# Editing a minibinder against a MarR family regulator

A histidine on a loop, able both to pack against side chains and to form hydrogen bonds, stands out in this mostly helical site on a MarR family transcriptional regulator. The binder is a helical protein of 87 residues. All structures and outcomes here come from a prediction model, not measurement, and real binding may differ.

Target sequence: MNIEQPNYLDVEVLKQFRIVFRSVRKHFQSVEQELGMSGAQLWALSEIDAQPGLTLSVLAKAMSLHQSTTSNLVEKLVSSGLVERKRSSQDARSVRLYPTQYGVDKLSLAPHPVKGLLPDALGRLPAPALARLHESLSALLDTMSQLELDAGESNPLSDH

Starting binder: NSSSGKSILPERERRHLYVALVFVAEQYGPEFGVDAQILRRYGRPLLEFAENQKIAITAVESATTGDEEAVRDTLKELAKRAAKYAQ

Modelled complex:
Amino acid sequence: MNIEQPNYLDVEVLKQFRIVFRSVRKHFQSVEQELGMSGAQLWALSEIDAQPGLTLSVLAKAMSLHQSTTSNLVEKLVSSGLVERKRSSQDARSVRLYPTQYGVDKLSLAPHPVKGLLPDALGRLPAPALARLHESLSALLDTMSQLELDAGESNPLSDH
Amino acid sequence: NSSSGKSILPERERRHLYVALVFVAEQYGPEFGVDAQILRRYGRPLLEFAENQKIAITAVESATTGDEEAVRDTLKELAKRAAKYAQ
């Protein structure tokens, strides 16, 4: 915080970010300690169990993640014995995801909400409130990226 | 020798991804032995390429979902690519 520009609202917003970040980290740590898997793995496993045979694309959409992130996550689920892949007999390029019995058993021990407090809370926000939050966070990211760009001006520039 | 892939993100989203990547590298890098400064210095040119964008997206999203192993693996890969870019 700049001493020359005191702003109590920016301090309050920083406290809000700290609360949210701590809550998210605590949830992930709890899932890891109790189940030996990441929060992401638990969420993905629950989606696959709810819709056995879904594709990677459907899973990515359900979790609001890019396909590259979802692909890495599925690799871990398969290597951990929680999920199995099956190829379609009609289209070997169409890979479908199924929970294993071990995966189903692990899921039965899961705390709720399975996807974690923050994703669940975001899904419950009234649409106008979520839209305002999205706009404000986008503005913050724009400000941060401009500050990083200005800092880069003291180094050899890449043409943007 | 460089990736020929085109960017999969618009410019504004690439800038947001860069900021998020640097933040993740600063938060997790010391624990994983990854120097965040190489990503700060070379992350922007790296993110001109779709392959590197995909790895960075995975790093950032994995941090938001608590997959710390994925964060480690992706940060190490990007740091390695940044080091090659710097040569």

At the start, binder helices 1 and 2 lie against the target stretch from L141 to L149. Binder helix 3 meets the target's loop histidine, H66, along with A40, L65, S68 and T69. Each mutant is made from and compared with the current lead, initially the starting binder.

## 1. G66Y

Binder G66, in a loop, only grazes target F28 and S38. Tyrosine here is expected to hurt. The model cannot place the mutant with confidence, perhaps because the loop needs glycine's flexibility or lacks room for a ring.

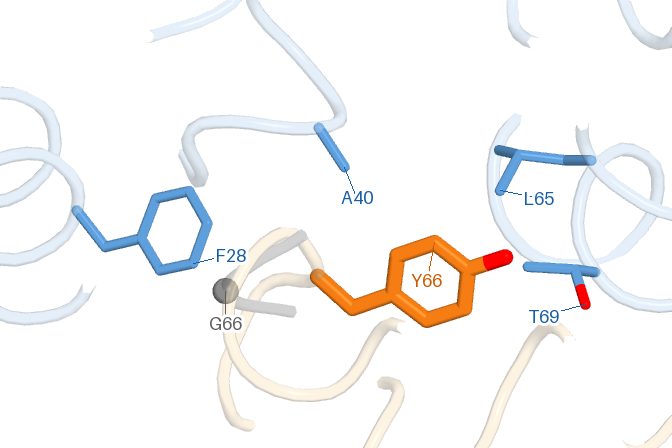
G66Y overlaid on the earlier pose, with the old residue gray, the new one orange and target F28, A40, L65 and T69 blue. These views use one predicted model apiece and draw its polar contacts as dashes; the discussion ignores those that don't recur across predictions.

## 2. E61L

On binder helix 3, E61 rests against target L65, H66 and T69, hydrogen bonding to T69 and to both the backbone and side chain of H66. Leucine is predicted to weaken binding. No reliable complex emerges, plausibly because a hydrocarbon side chain cannot make those bonds.

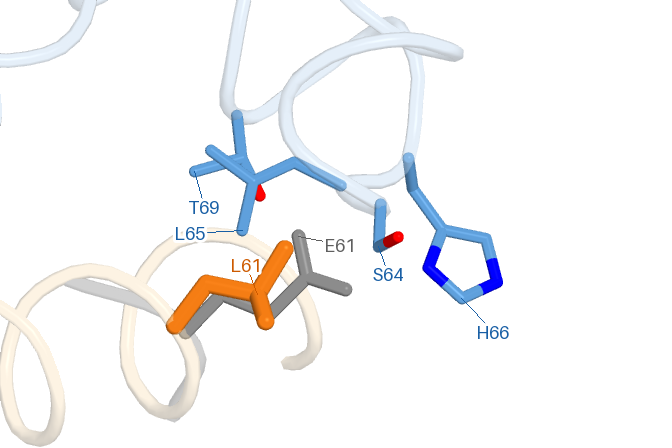
E61L laid onto the earlier pose, beside target S64, L65, H66 and T69.

## 3. R44H + Q53E

Binder R44, on helix 2, leans on target L149, while Q53, on helix 3, has no consistent partner. The pair brings a large predicted gain and becomes the current lead.

H44 still meets L149 and E53 remains unengaged, but the binder shifts. Its R12 now packs against target D142, its R15 hydrogen bonds to Q146, and its Y18 bonds to the E148 backbone. Binder T65 loses its backbone bond to target A40, and binder E68 its salt bridge to target R25. Better seating of helix 1 may explain the gain, though neither edit can be credited alone.

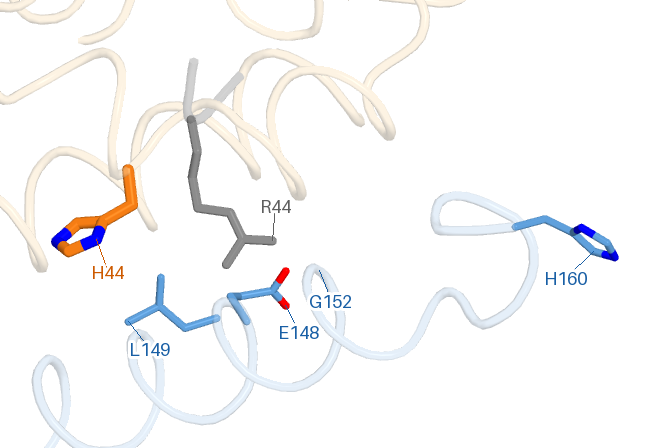
R44H with target E148, L149, G152 and H160.

## 4. T58E

T58, on binder helix 3, hydrogen bonds to target S68. The change to glutamate is computed to be unfavorable. E58 bonds to target N72 instead, which suggests that a bond from a long, flexible side chain is a poor trade for threonine's short link.

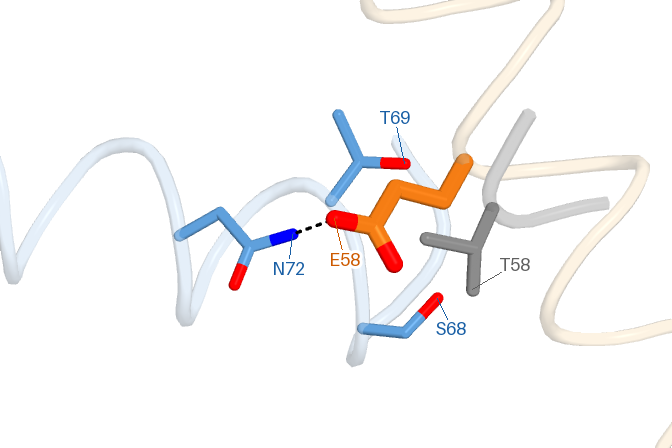
T58E near target S68, T69 and N72.

## 5. H16K

Binder H16, on helix 1, nestles against target S138 and L141, with hydrogen bonds to the S138 and D142 backbones and the D142 side chain. By the model, the lysine mutant is far less likely to bind.

K16 merely brushes target L141, D142 and S145. The binder moves, bringing its Q27 and Y28 onto target F21 and its Y28 onto R25, while the contacts gained in mutant 3 disappear. The compact histidine ring probably supplies a fit that positive charge near D142 cannot replace.

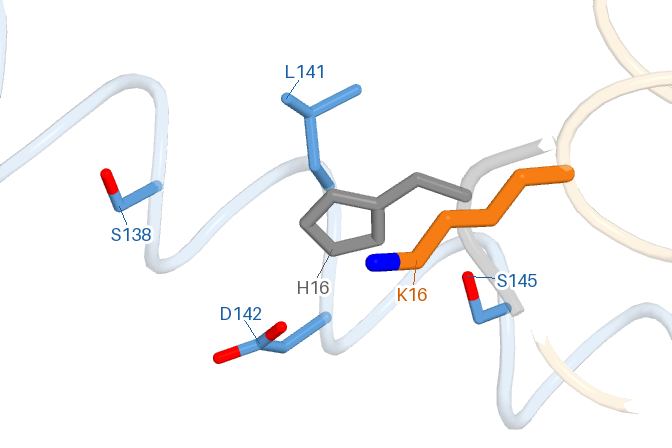
H16K among target S138, L141, D142 and S145.

## 6. V19M

V19, on binder helix 1, sits against target M144, S145 and E148. Methionine gives a large predicted loss. The binder's placement becomes uncertain, possibly because the longer side chain overfills a space suited to valine.

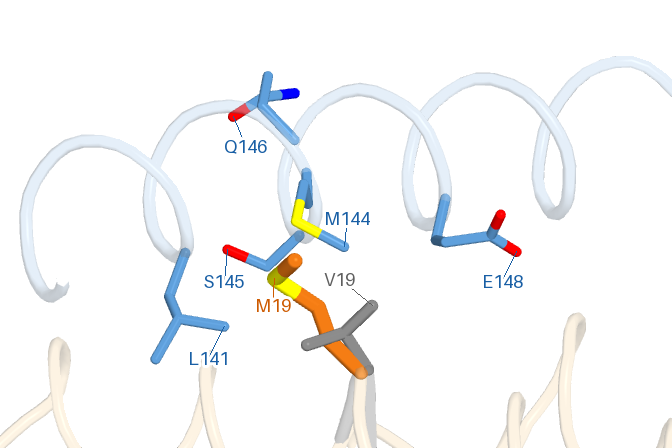
V19M superimposed on the earlier pose, with target L141, M144, S145, Q146 and E148.

## 7. F23N

One turn along the same binder helix, F23 covers target M144 and E148. Asparagine is expected to hurt badly. The model finds no dependable arrangement, and a small polar amide likely cannot replace the ring's broad contact with methionine and the carbon stem of glutamate.

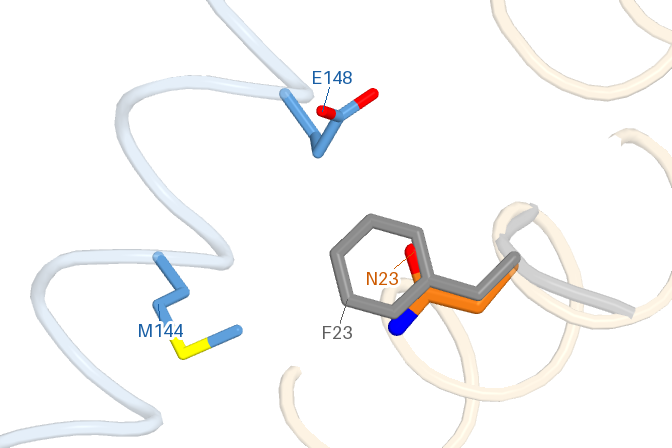
F23N on the earlier pose, next to target M144 and E148.

## 8. E61T

Binder E61 still contacts target L65 and hydrogen bonds to H66 and T69. Threonine is predicted to weaken binding sharply. In a shifted complex, T61 retains only a hydrogen bond to T69, apparently being too short to reach H66 as well.

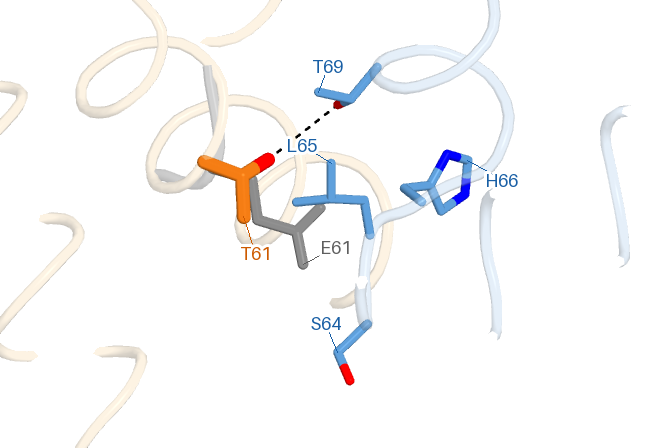
E61T with target S64, L65, H66 and T69.

## 9. R12Y + R41N

Binder R12, on helix 1, touches target S138 and forms a salt bridge with D142. Binder R41, on helix 2, skims target G152, N155, S158 and D159. Together the edits are computed to be strongly unfavorable. No trustworthy pose results. Losing the salt bridge is a plausible cause, but both edits remove positive charge near acidic target residues, and their effects cannot be separated.

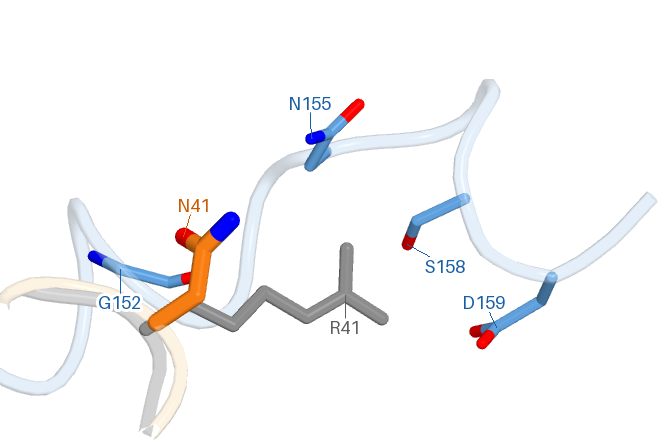
R41N overlaid on the earlier pose, near target G152, N155, S158 and D159.

## 10. V19T

This edit swaps a methyl for a hydroxyl where binder V19 meets target M144, S145 and E148. The result is a predicted loss. T19 touches and hydrogen bonds to S145, and the backbone of binder R15 also gains a bond to that serine. Position 19 no longer packs against M144 or E148, however, so nonpolar contact seems to be worth more here than added hydrogen bonds.

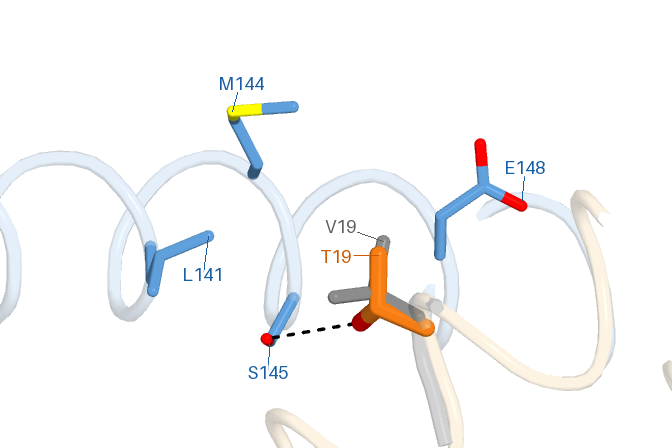
V19T beside target L141, M144, S145 and E148.

## 11. T65S

T65, on binder helix 3, lies against target A40 and L65. Serine makes the design less likely to bind, by the model. S65 has only faint contact with target S38, A40 and T69, suggesting that threonine's methyl group fills useful space.

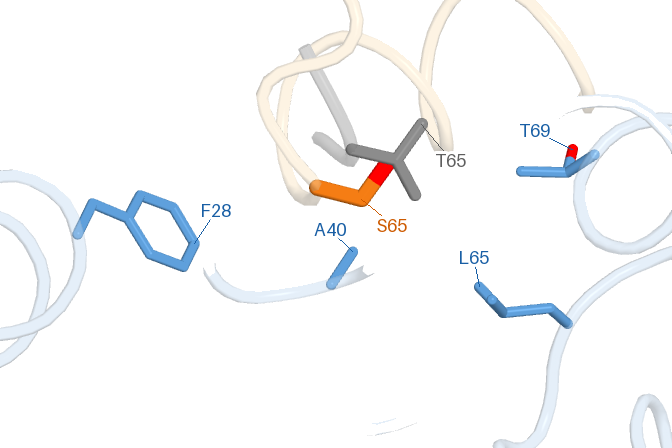
T65S with target F28, A40, L65 and T69.

## 12. V19Q + D67W

Binder V19 is tucked against target M144, S145 and E148, while binder loop residue D67 lightly touches target N72 and K76. The combination is expected to hurt greatly. The model settles on no clear complex. A longer, polar residue at 19 could be enough to explain this, given the earlier edits there, but the bulky tryptophan may contribute.

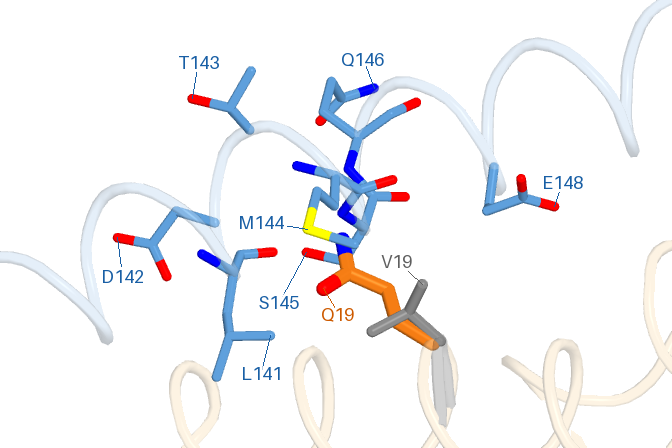
V19Q laid onto the earlier pose, along target L141 through Q146 and E148.

## 13. D35S

D35 sits in a binder loop with no lasting contact to the target. Serine is predicted to strengthen binding, and this mutant becomes the current lead, keeping R44H + Q53E. S35 has no steady partner either, so the contacts do not explain the gain. An effect on loop shape or overall charge is possible.

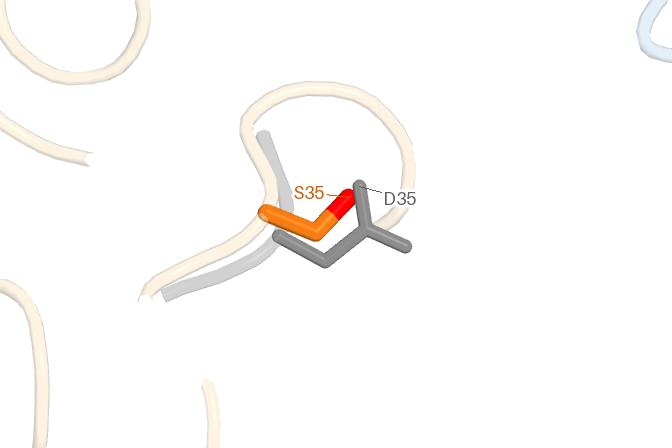
D35S, with no target residue close enough to draw.

## 14. V19K

In the current lead, binder V19 keeps its place against target M144, S145 and E148. Lysine is computed to be highly unfavorable. The mutant cannot be positioned reliably. Despite the nearby acidic E148, a long, charged side chain probably fits poorly where valine packs closely.

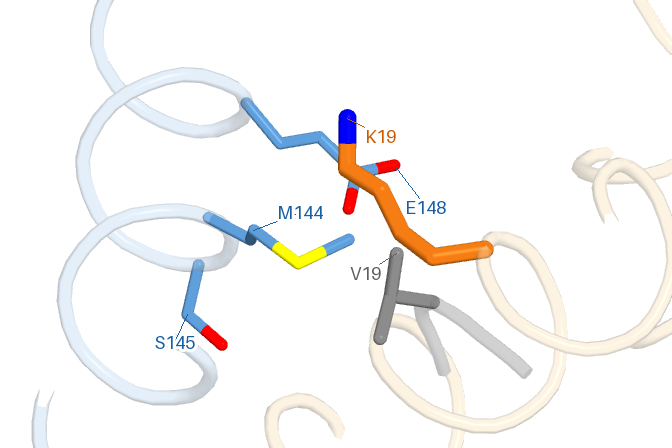
V19K with target M144, S145 and E148.

## 15. Y18K + Y42K

Binder Y18, on helix 1, lies across target E148 and L149 and hydrogen bonds to the E148 backbone. Binder Y42, on helix 2, makes no regular target contact. Replacing both produces a large predicted loss.

K42 forms a salt bridge with target E153, but K18 disengages and the binder shifts. Binder R12 loses its packing with target S138, R15 its bond to Q146, and F23 its contact with E148. Removal of the Y18 ring is the likelier cause, although neither edit is tested alone.

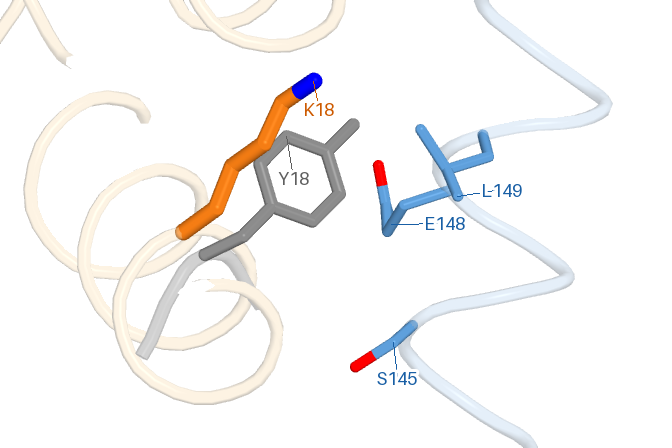
Y18K near target S145, E148 and L149.

## 16. E61Q

Binder E61, bonded to target H66 and T69 and resting on L65, becomes a neutral amide of similar size. The edit is expected to hurt. Q61 keeps the contacts with L65, T69 and the H66 backbone, but loses the packing and hydrogen bond with the histidine side chain. Alongside the leucine and threonine mutants, this suggests that both reach and the carboxylate matter.

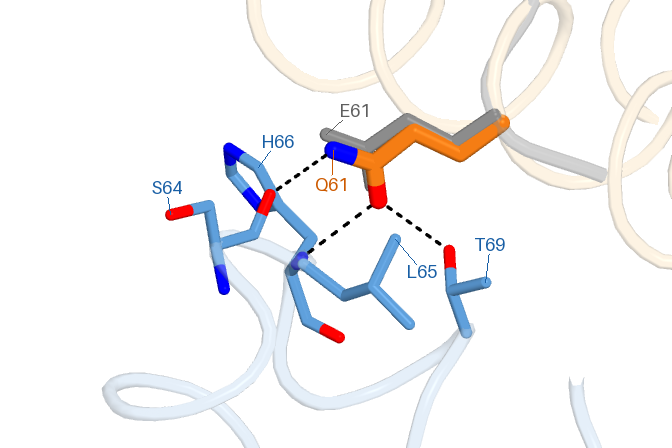
E61Q beside target S64, L65, H66 and T69.

## 17. R15M

R15, on binder helix 1, hydrogen bonds to target Q146 and leans on L149. With methionine, the model makes binding much less likely. M15 packs against target S145 and L149 and bonds to S145 through its backbone, but the Q146 bond is gone. Arginine's polar tip, and perhaps its charge near this acidic helix, appears to matter more than the added packing.

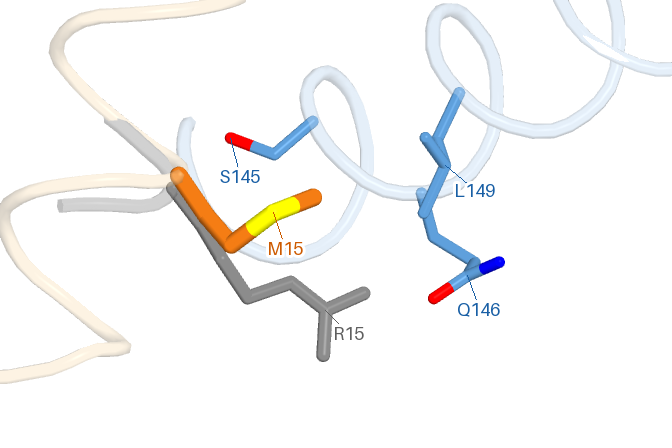
R15M with target S145, Q146 and L149.

## The final design

The best design carries D35S + R44H + Q53E. It has a confidently modelled interface and is predicted to be far more likely to bind than the starting binder.

Final sequence: NSSSGKSILPERERRHLYVALVFVAEQYGPEFGVSAQILRRYGHPLLEFAENEKIAITAVESATTGDEEAVRDTLKELAKRAAKYAQ

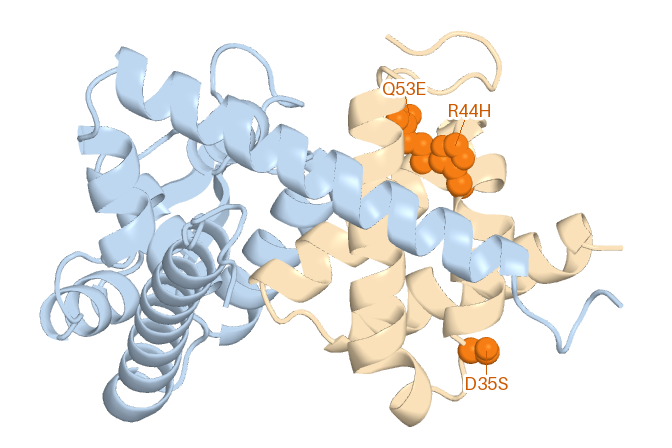
The final complex, with the target pale blue, the binder pale orange and side chains that differ from the start as orange spheres.

## What this target wants

Along the target stretch from S138 to L149, the predictions favor close packing bordered by polar contacts. On binder helix 1, that means a small, branched, nonpolar valine at 19, an aromatic ring at 23, histidine at 16 and arginine at 15. Binder Y18 and R12 also look worth keeping, though each is changed only as part of a pair.

Around target H66, the predictions favor glutamate at binder position 61, which engages both the histidine's backbone and its ring. They also prefer threonine at binder positions 58 and 65 and glycine at 66 over the alternatives tried.

The model disfavors longer or more polar residues at 19, lysine at 16, and loss of the ring at 23 or the carboxylate at 61. A new hydrogen bond or salt bridge need not repay the contacts given up for it. The predicted gains come from edits at the edge of the interface or away from it, which leave the central side chains intact.